The target is Cas2, a CRISPR-associated endoribonuclease. Its binding site here is a stretch of helix and the loop just before it.

Target sequence: MMVVVAYDVNTETPEGRKRLRAVAKISAKYGQRVQNSVFECEVSPSDYLMLVHDLVEVMDQERDSLRMYKLGAKHSSKIEQFGRRRHLPVDDVMLI

Starting design, an 89-residue minibinder: MSYYERLQRELARRVERKARESGDPGLFYARFLAEAAKEKGMEFSEEDVASLARRLAASPNPVAAFFAVGKIIYVENPEEFIEYVAENV

Modelled complex:
Amino acid sequence: MMVVVAYDVNTETPEGRKRLRAVAKISAKYGQRVQNSVFECEVSPSDYLMLVHDLVEVMDQERDSLRMYKLGAKHSSKIEQFGRRRHLPVDDVMLI
Amino acid sequence: MSYYERLQRELARRVERKARESGDPGLFYARFLAEAAKEKGMEFSEEDVASLARRLAASPNPVAAFFAVGKIIYVENPEEFIEYVAENV
Repeated sequence: MMVVVAYDVNTETPEGRKRLRAVAKISAKYGQRVQNSVFECEVSPSDYLMLVHDLVEVMDQERDSLRMYKLGAKHSSKIEQFGRRRHLPVDDVMLI
Repeated sequence: MSYYERLQRELARRVERKARESGDPGLFYARFLAEAAKEKGMEFSEEDVASLARRLAASPNPVAAFFAVGKIIYVENPEEFIEYVAENV
């Protein structure tokens, strides 16, 4: 199952940058970082539950926002990309 | 403390005891969650159950992780998971 993880965090603070690194590290177990705070993950049903659990544990629920888009199987026609194609390293945080 | 917070605390003790008595607490939690997920239309393979069992057993607080994951399965009304536990433990 393809899931898109979109994580909204203020990277102007060291704490926010640290949380983004943690989210990236967790998400990298299952997929690729395609934007600064967007990840495309391939997961089983049990891996999805643990992914959500681990992300919720590291996020600041008062300051951050987490969205999970479950695309299912055969997701190639559901994702279109334009412009520069980026695959960011797990430990790279860019302020955009 | 709310009714559901008090109920969850009480149920956690009972679930943890049953998990310990099963001889394999992680597998006990994972199988319980797999049945709850099935009622929500989510099917687990035996490999999924085994993987979940290992992840829950590795948690610093496995019973807390059990409830957290159950509430993710019941995302639209997490208190229903607490009621589900009450009915099935």

The site comprises target S44 in the loop and P45, S46, L49, M50, V52, H53 and D54 along the helix. All structures and outcomes here are computational predictions, untested by experiment. Each trial makes a mutation in the current lead, meaning the best binder so far, which is initially the starting design.

## Trial 1: D48→M

Binder D48, in helix 3, hydrogen-bonds to target S44 and S46 and rests against S46. Can methionine take its place?

Predicted affinity is far lower, and no reliable binding pose emerges. Methionine probably cannot replace the carboxylate as a partner for the serine hydroxyls.

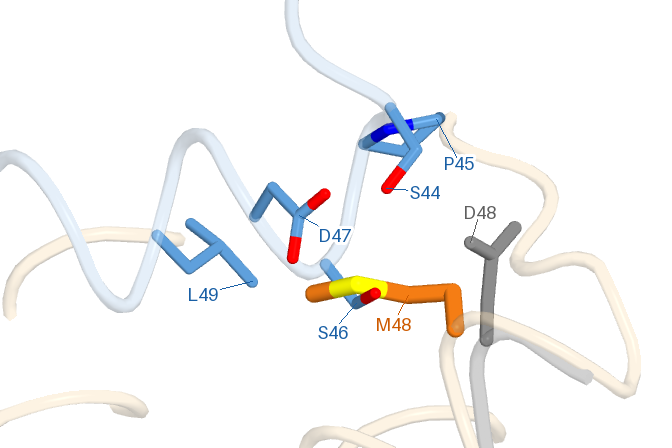
D48→M laid onto the lead's pose, with the old side chain gray, the new one orange and target residues, including S44 and S46, blue. Each close-up shows one of several predicted models, with close polar atoms joined by dashes; a bond that most other predictions lack is treated as absent in the text.

## Trial 2: D48→R

What if binder D48 gives way to arginine, which is also charged, opposite the target serines?

The variant ranks far lower, and its placement is uncertain. A long, positive hydrogen-bond donor is likely a poor substitute for a short, negative acceptor.

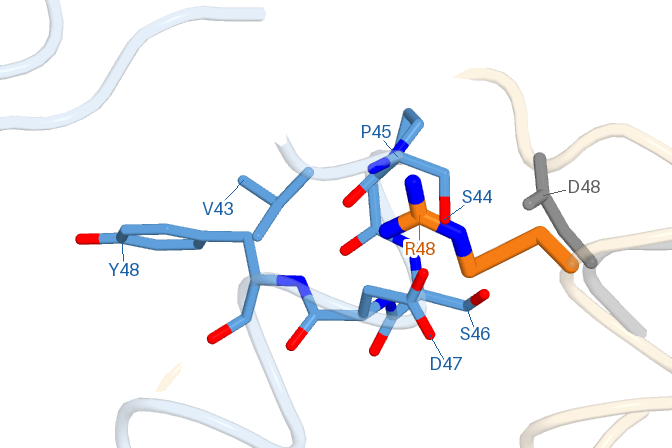
D48→R laid onto the lead's pose, near target S44, S46 and D47.

## Trial 3: D48→I

Does the more compact isoleucine suit this serine-facing binder position?

Computed binding goes down sharply, with no dependable pose. Isoleucine's side chain forms no hydrogen bonds, which may leave both target serines unsatisfied.

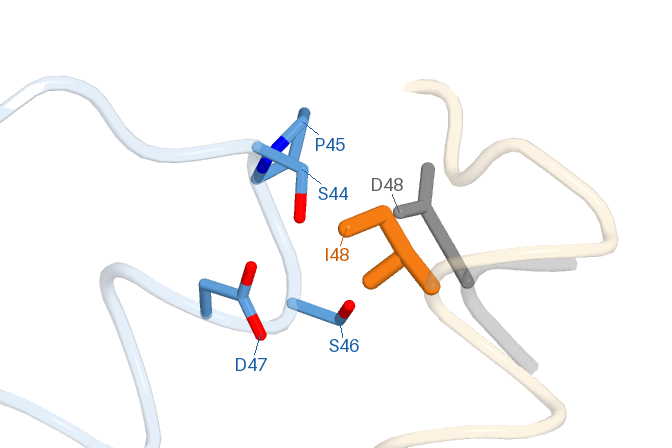
D48→I overlaid on the lead's pose, beside target S44, P45 and S46.

## Trial 4: R55→I

Binder R55, in helix 3, lies against target M50, hydrogen-bonds to Y30 and forms a salt bridge with D54. How does isoleucine compare?

It is predicted to be very harmful, leaving the complex poorly defined. Isoleucine presumably lacks the reach and polar tip this patch favors.

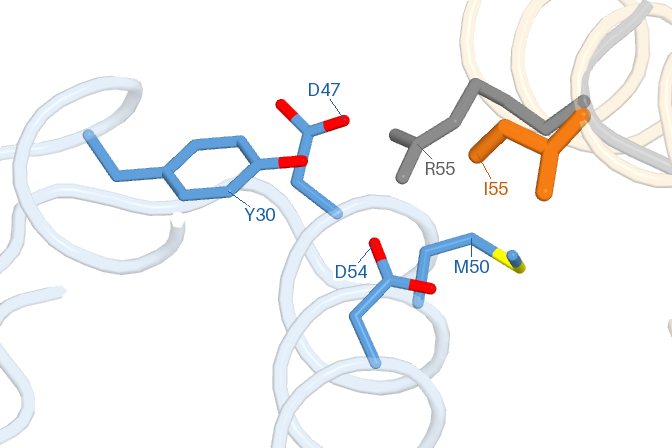
R55→I laid onto the lead's pose, near target Y30, M50 and D54.

## Trial 5: D48→Y

Can a tyrosine hydroxyl take over binder D48's hydrogen bonds to target S44 and S46?

Predicted affinity is much lower, and the binder finds no convincing position. The ring may carry the hydroxyl too far out to meet the serines.

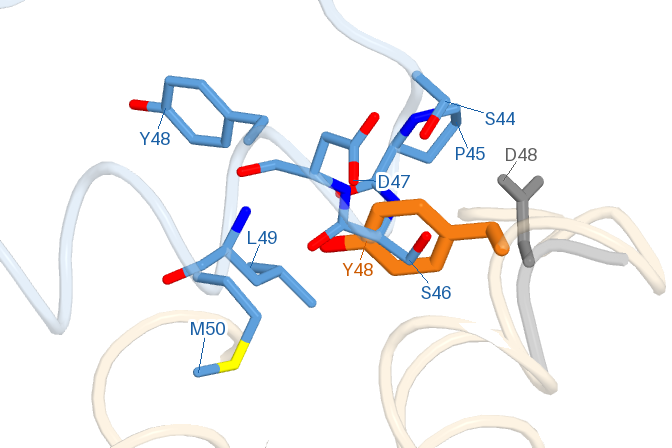
D48→Y overlaid on the lead's pose, near target S44, S46 and L49.

## Trial 6: L27→D

Binder L27, in helix 2, has no consistent contact with the target. What does a negative charge do here?

The mutation is predicted to be harmless but brings no gain, so it is not kept. Aspartate makes no lasting contact either, which likely explains the indifference.

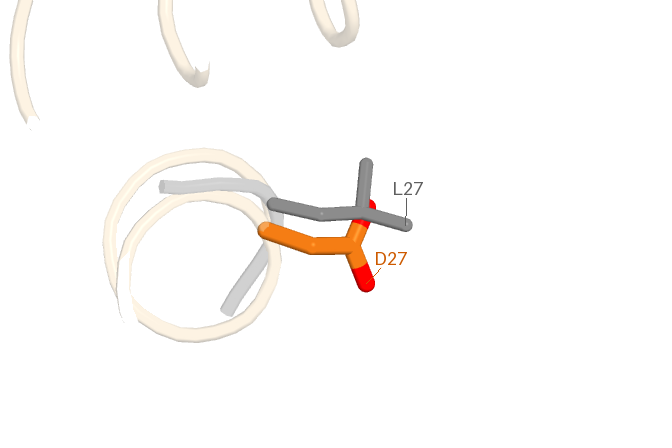
L27→D, with no target residue close enough to draw.

## Trial 7: F44→L

Binder F44 sits in a loop and touches target P45, S46 and L49. What happens with the smaller leucine?

Computed binding goes up sharply, and this variant becomes the current lead. Leucine touches only target P45, and binder I72 loses target L49, but binder D48 gains contact with target P45 and a hydrogen bond to the S46 backbone. Removing the ring may let the aspartate settle closer to the start of the target helix.

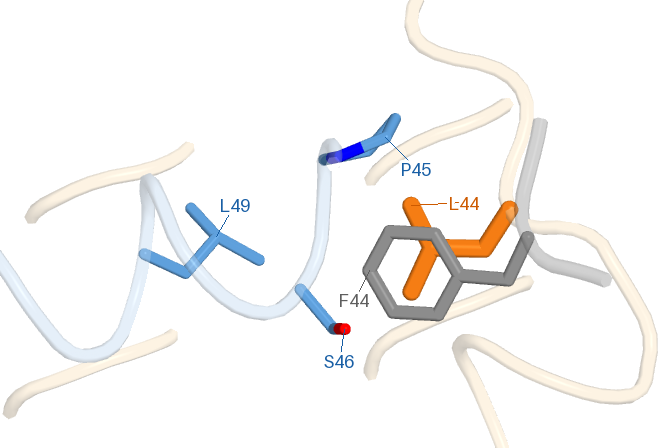
F44→L beside target P45, S46 and L49.

## Trial 8: D48→Y

Binder D48 now engages target P45 and the S46 backbone as well as both serine side chains. How does tyrosine fare in this setting?

It again ranks far lower, without a trustworthy pose. A smaller neighbor apparently does not make up for losing the carboxylate.

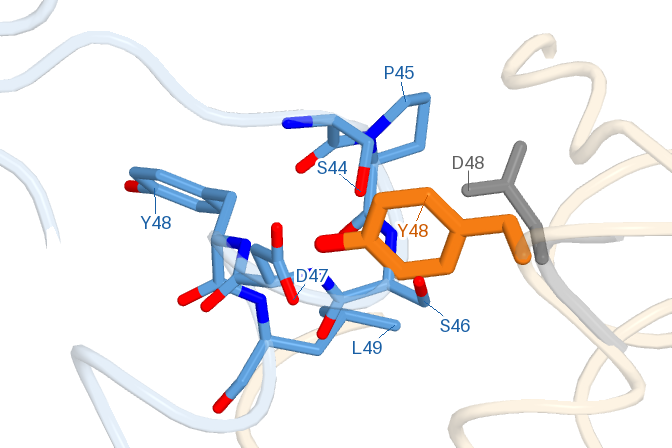
D48→Y laid onto the current lead's pose, near target S44, P45 and S46.

## Trial 9: I72→H

Binder I72, in helix 4, rests against target V52 and H53. Can histidine fill that space?

The change is predicted to be very harmful, and the binding arrangement becomes uncertain. A flat, polar ring probably covers the target valine less well than a branched hydrocarbon does.

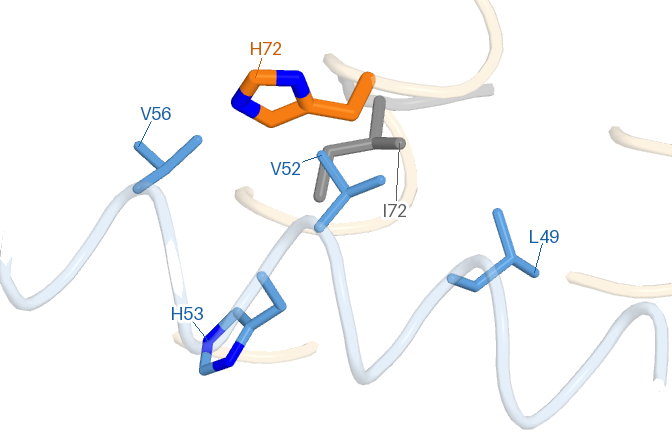
I72→H overlaid on the lead's pose, near target L49, V52 and H53.

## Trial 10: R55→L

In the current lead, binder R55 touches target M50 and hydrogen-bonds to Y30. Would leucine, a common partner for methionine, serve?

Predicted affinity is far lower, with no well-defined pose. As with isoleucine, a short hydrocarbon seems insufficient here.

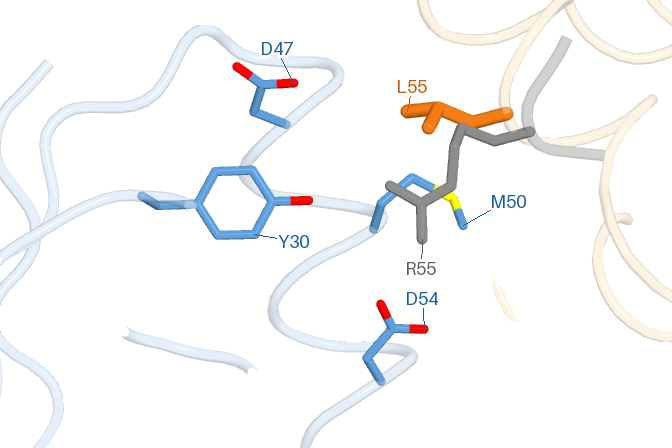
R55→L near target Y30, M50 and D54.

## Trial 11: V69→I

Binder V69, in helix 4, contacts target L49 and H53. What does one more carbon do?

The variant ranks higher and becomes the current lead. Isoleucine keeps both partners and may fill the space between them more snugly. Elsewhere, binder L52 loses target M50 and binder R55 loses its bond to target Y30, so the contacts alone do not explain the gain.

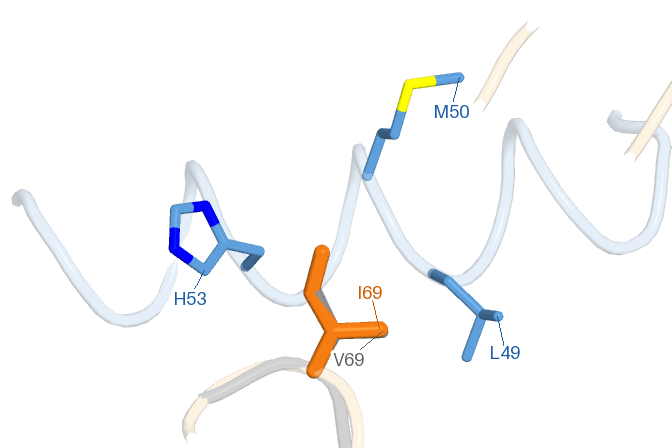
V69→I beside target L49, M50 and H53.

## Trial 12: R55→L

Binder R55 now touches target M50 and forms a salt bridge with D54. With the bond to target Y30 gone, can leucine stand in?

Computed binding goes down steeply, and the binder cannot be placed reliably. Leucine offers the target's D54 carboxylate no polar partner, a plausible cause.

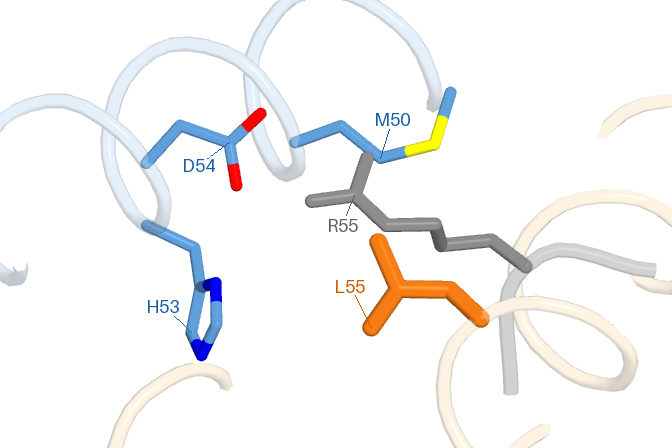
R55→L near target M50, H53 and D54.

## Trial 13: A65→N

Binder A65, in helix 4, only grazes target H53. What comes of giving it an amide?

Predicted affinity is about the same, and the current lead keeps alanine. Asparagine does hydrogen-bond to target H53, but that bond may only repay the cost of shedding water.

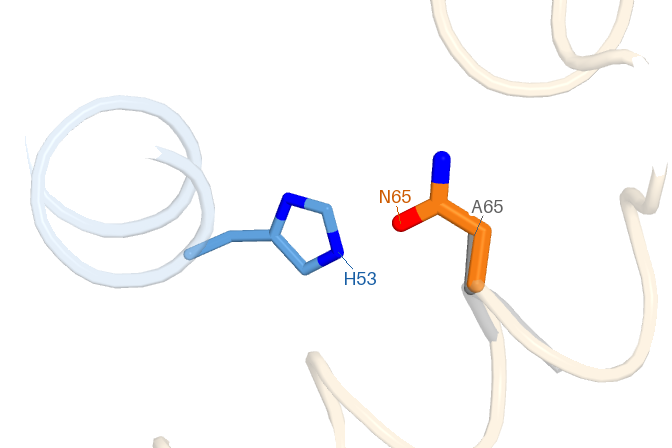
A65→N beside target H53.

## Trial 14: D48→N

Binder D48 touches target P45 and hydrogen-bonds to S44 and S46, including the latter's backbone. Is asparagine, similar in shape but neutral, equivalent?

It ranks far lower. Asparagine still touches target S46 but loses the hydrogen bonds and the P45 contact. This suggests the charge itself matters, as the exposed backbone NH groups at the start of a helix favor a carboxylate.

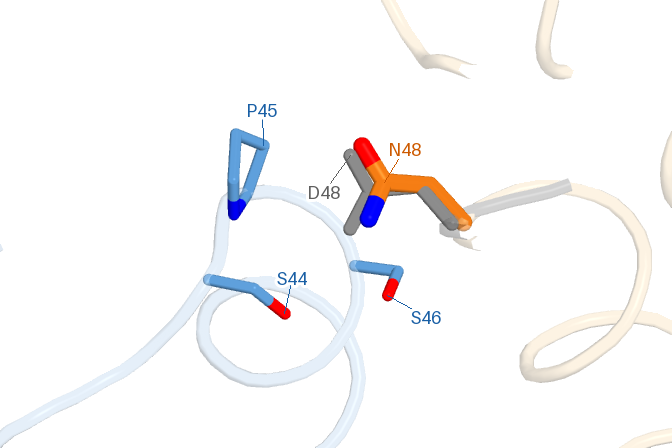
D48→N beside target S44, P45 and S46.

## Trial 15: L44→D

Binder L44 leans on target P45 from its loop. Does a second aspartate suit this end of the site?

The mutation is predicted to be very harmful, and no credible pose remains. Proline's ring likely needs a nonpolar partner, and the new charge may also repel binder D48.

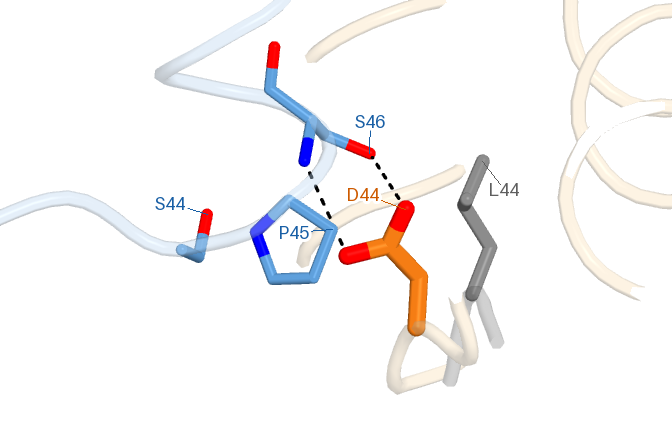
L44→D near target S44, P45 and S46.

## Trial 16: R55→Y

Binder R55 contacts target M50 and pairs with the charge of D54. How does tyrosine do in its place?

Predicted affinity is higher, making this the current lead. Tyrosine lies against target M50, H53 and D54 and hydrogen-bonds to the last two. A broad ring with a polar tip probably outweighs the lost salt bridge, offering a reach and bonding that leucine and isoleucine lack.

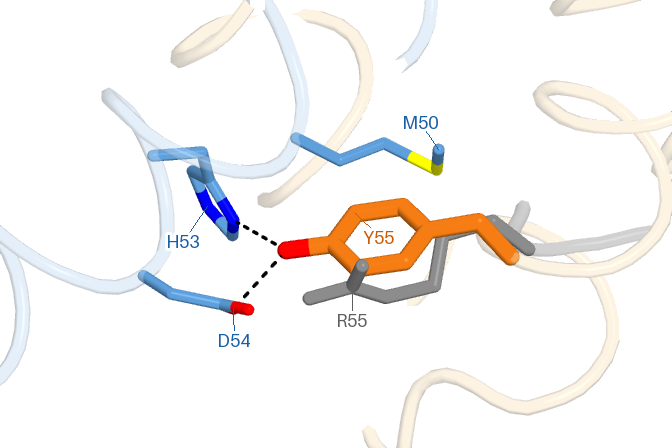
R55→Y beside target M50, H53 and D54.

## Trial 17: I69→N

Binder I69 sits against target L49 and H53. Can asparagine, of similar size, work between them?

Computed binding goes down a long way, leaving the pose in doubt. Burying an amide against the target leucine is probably costly.

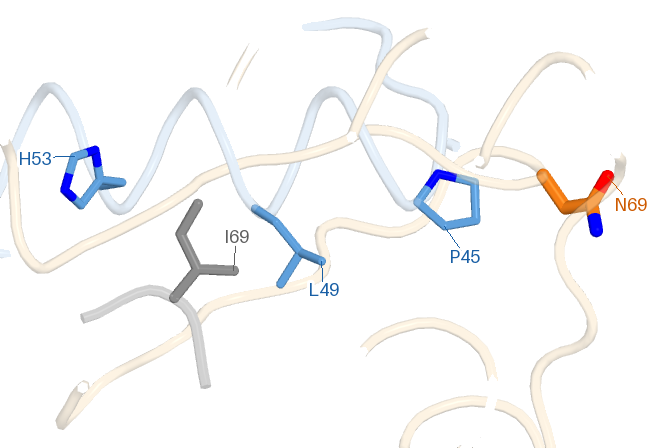
I69→N laid onto the lead's pose, near target P45, L49 and H53.

## Trial 18: S51→N

Binder S51, in helix 3, just brushes target S46 and M50. Does a longer polar side chain make a difference?

The variant ranks about level and is not kept. Asparagine makes the same glancing contacts, suggesting that this position is peripheral.

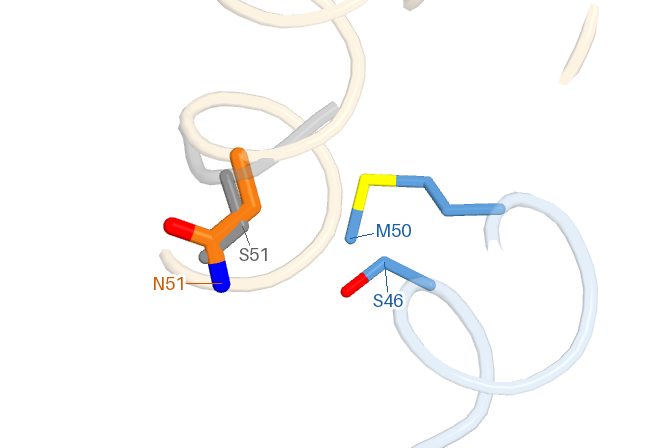
S51→N near target S46 and M50.

## The resulting design

The best design overall carries F44→L + V69→I + R55→Y. It ranks far higher than the start, and its interface is predicted with confidence.

Final sequence: MSYYERLQRELARRVERKARESGDPGLFYARFLAEAAKEKGMELSEEDVASLARYLAASPNPVAAFFAIGKIIYVENPEEFIEYVAENV

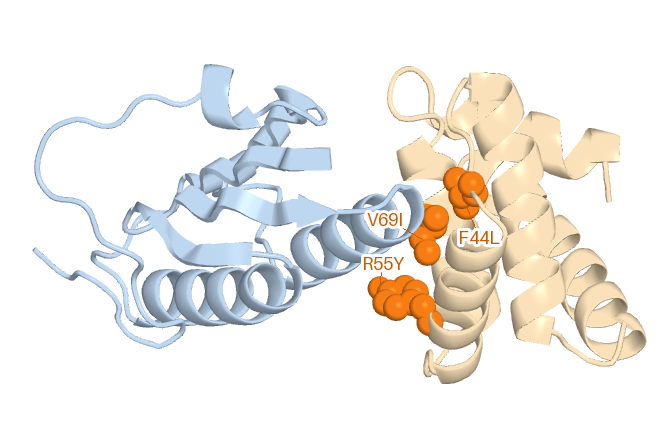
The final complex, with the target pale blue, the binder pale orange and side chains that differ from the start as orange spheres.

## What Cas2 wants from a binder

The predictions favor a nonpolar middle between two hydrogen-bonding anchors. One anchor is binder D48, facing target S44 and S46, where every replacement tried ranks far lower, even asparagine. The other is binder position 55, which prefers a long side chain with a polar tip: tyrosine, spanning target M50, H53 and D54, ranks above arginine.

Between them, the favored binder residues are L44 against target P45, I69 against L49 and H53, and I72 against V52 and H53. Binder M42 and I73 also cover target L49, though neither is varied here. The mutations tried at binder positions 27, 51 and 65 make little difference.

The predictions argue against removing the carboxylate at binder position 48, putting leucine or isoleucine at 55, or placing polar side chains at 44, 69 or 72.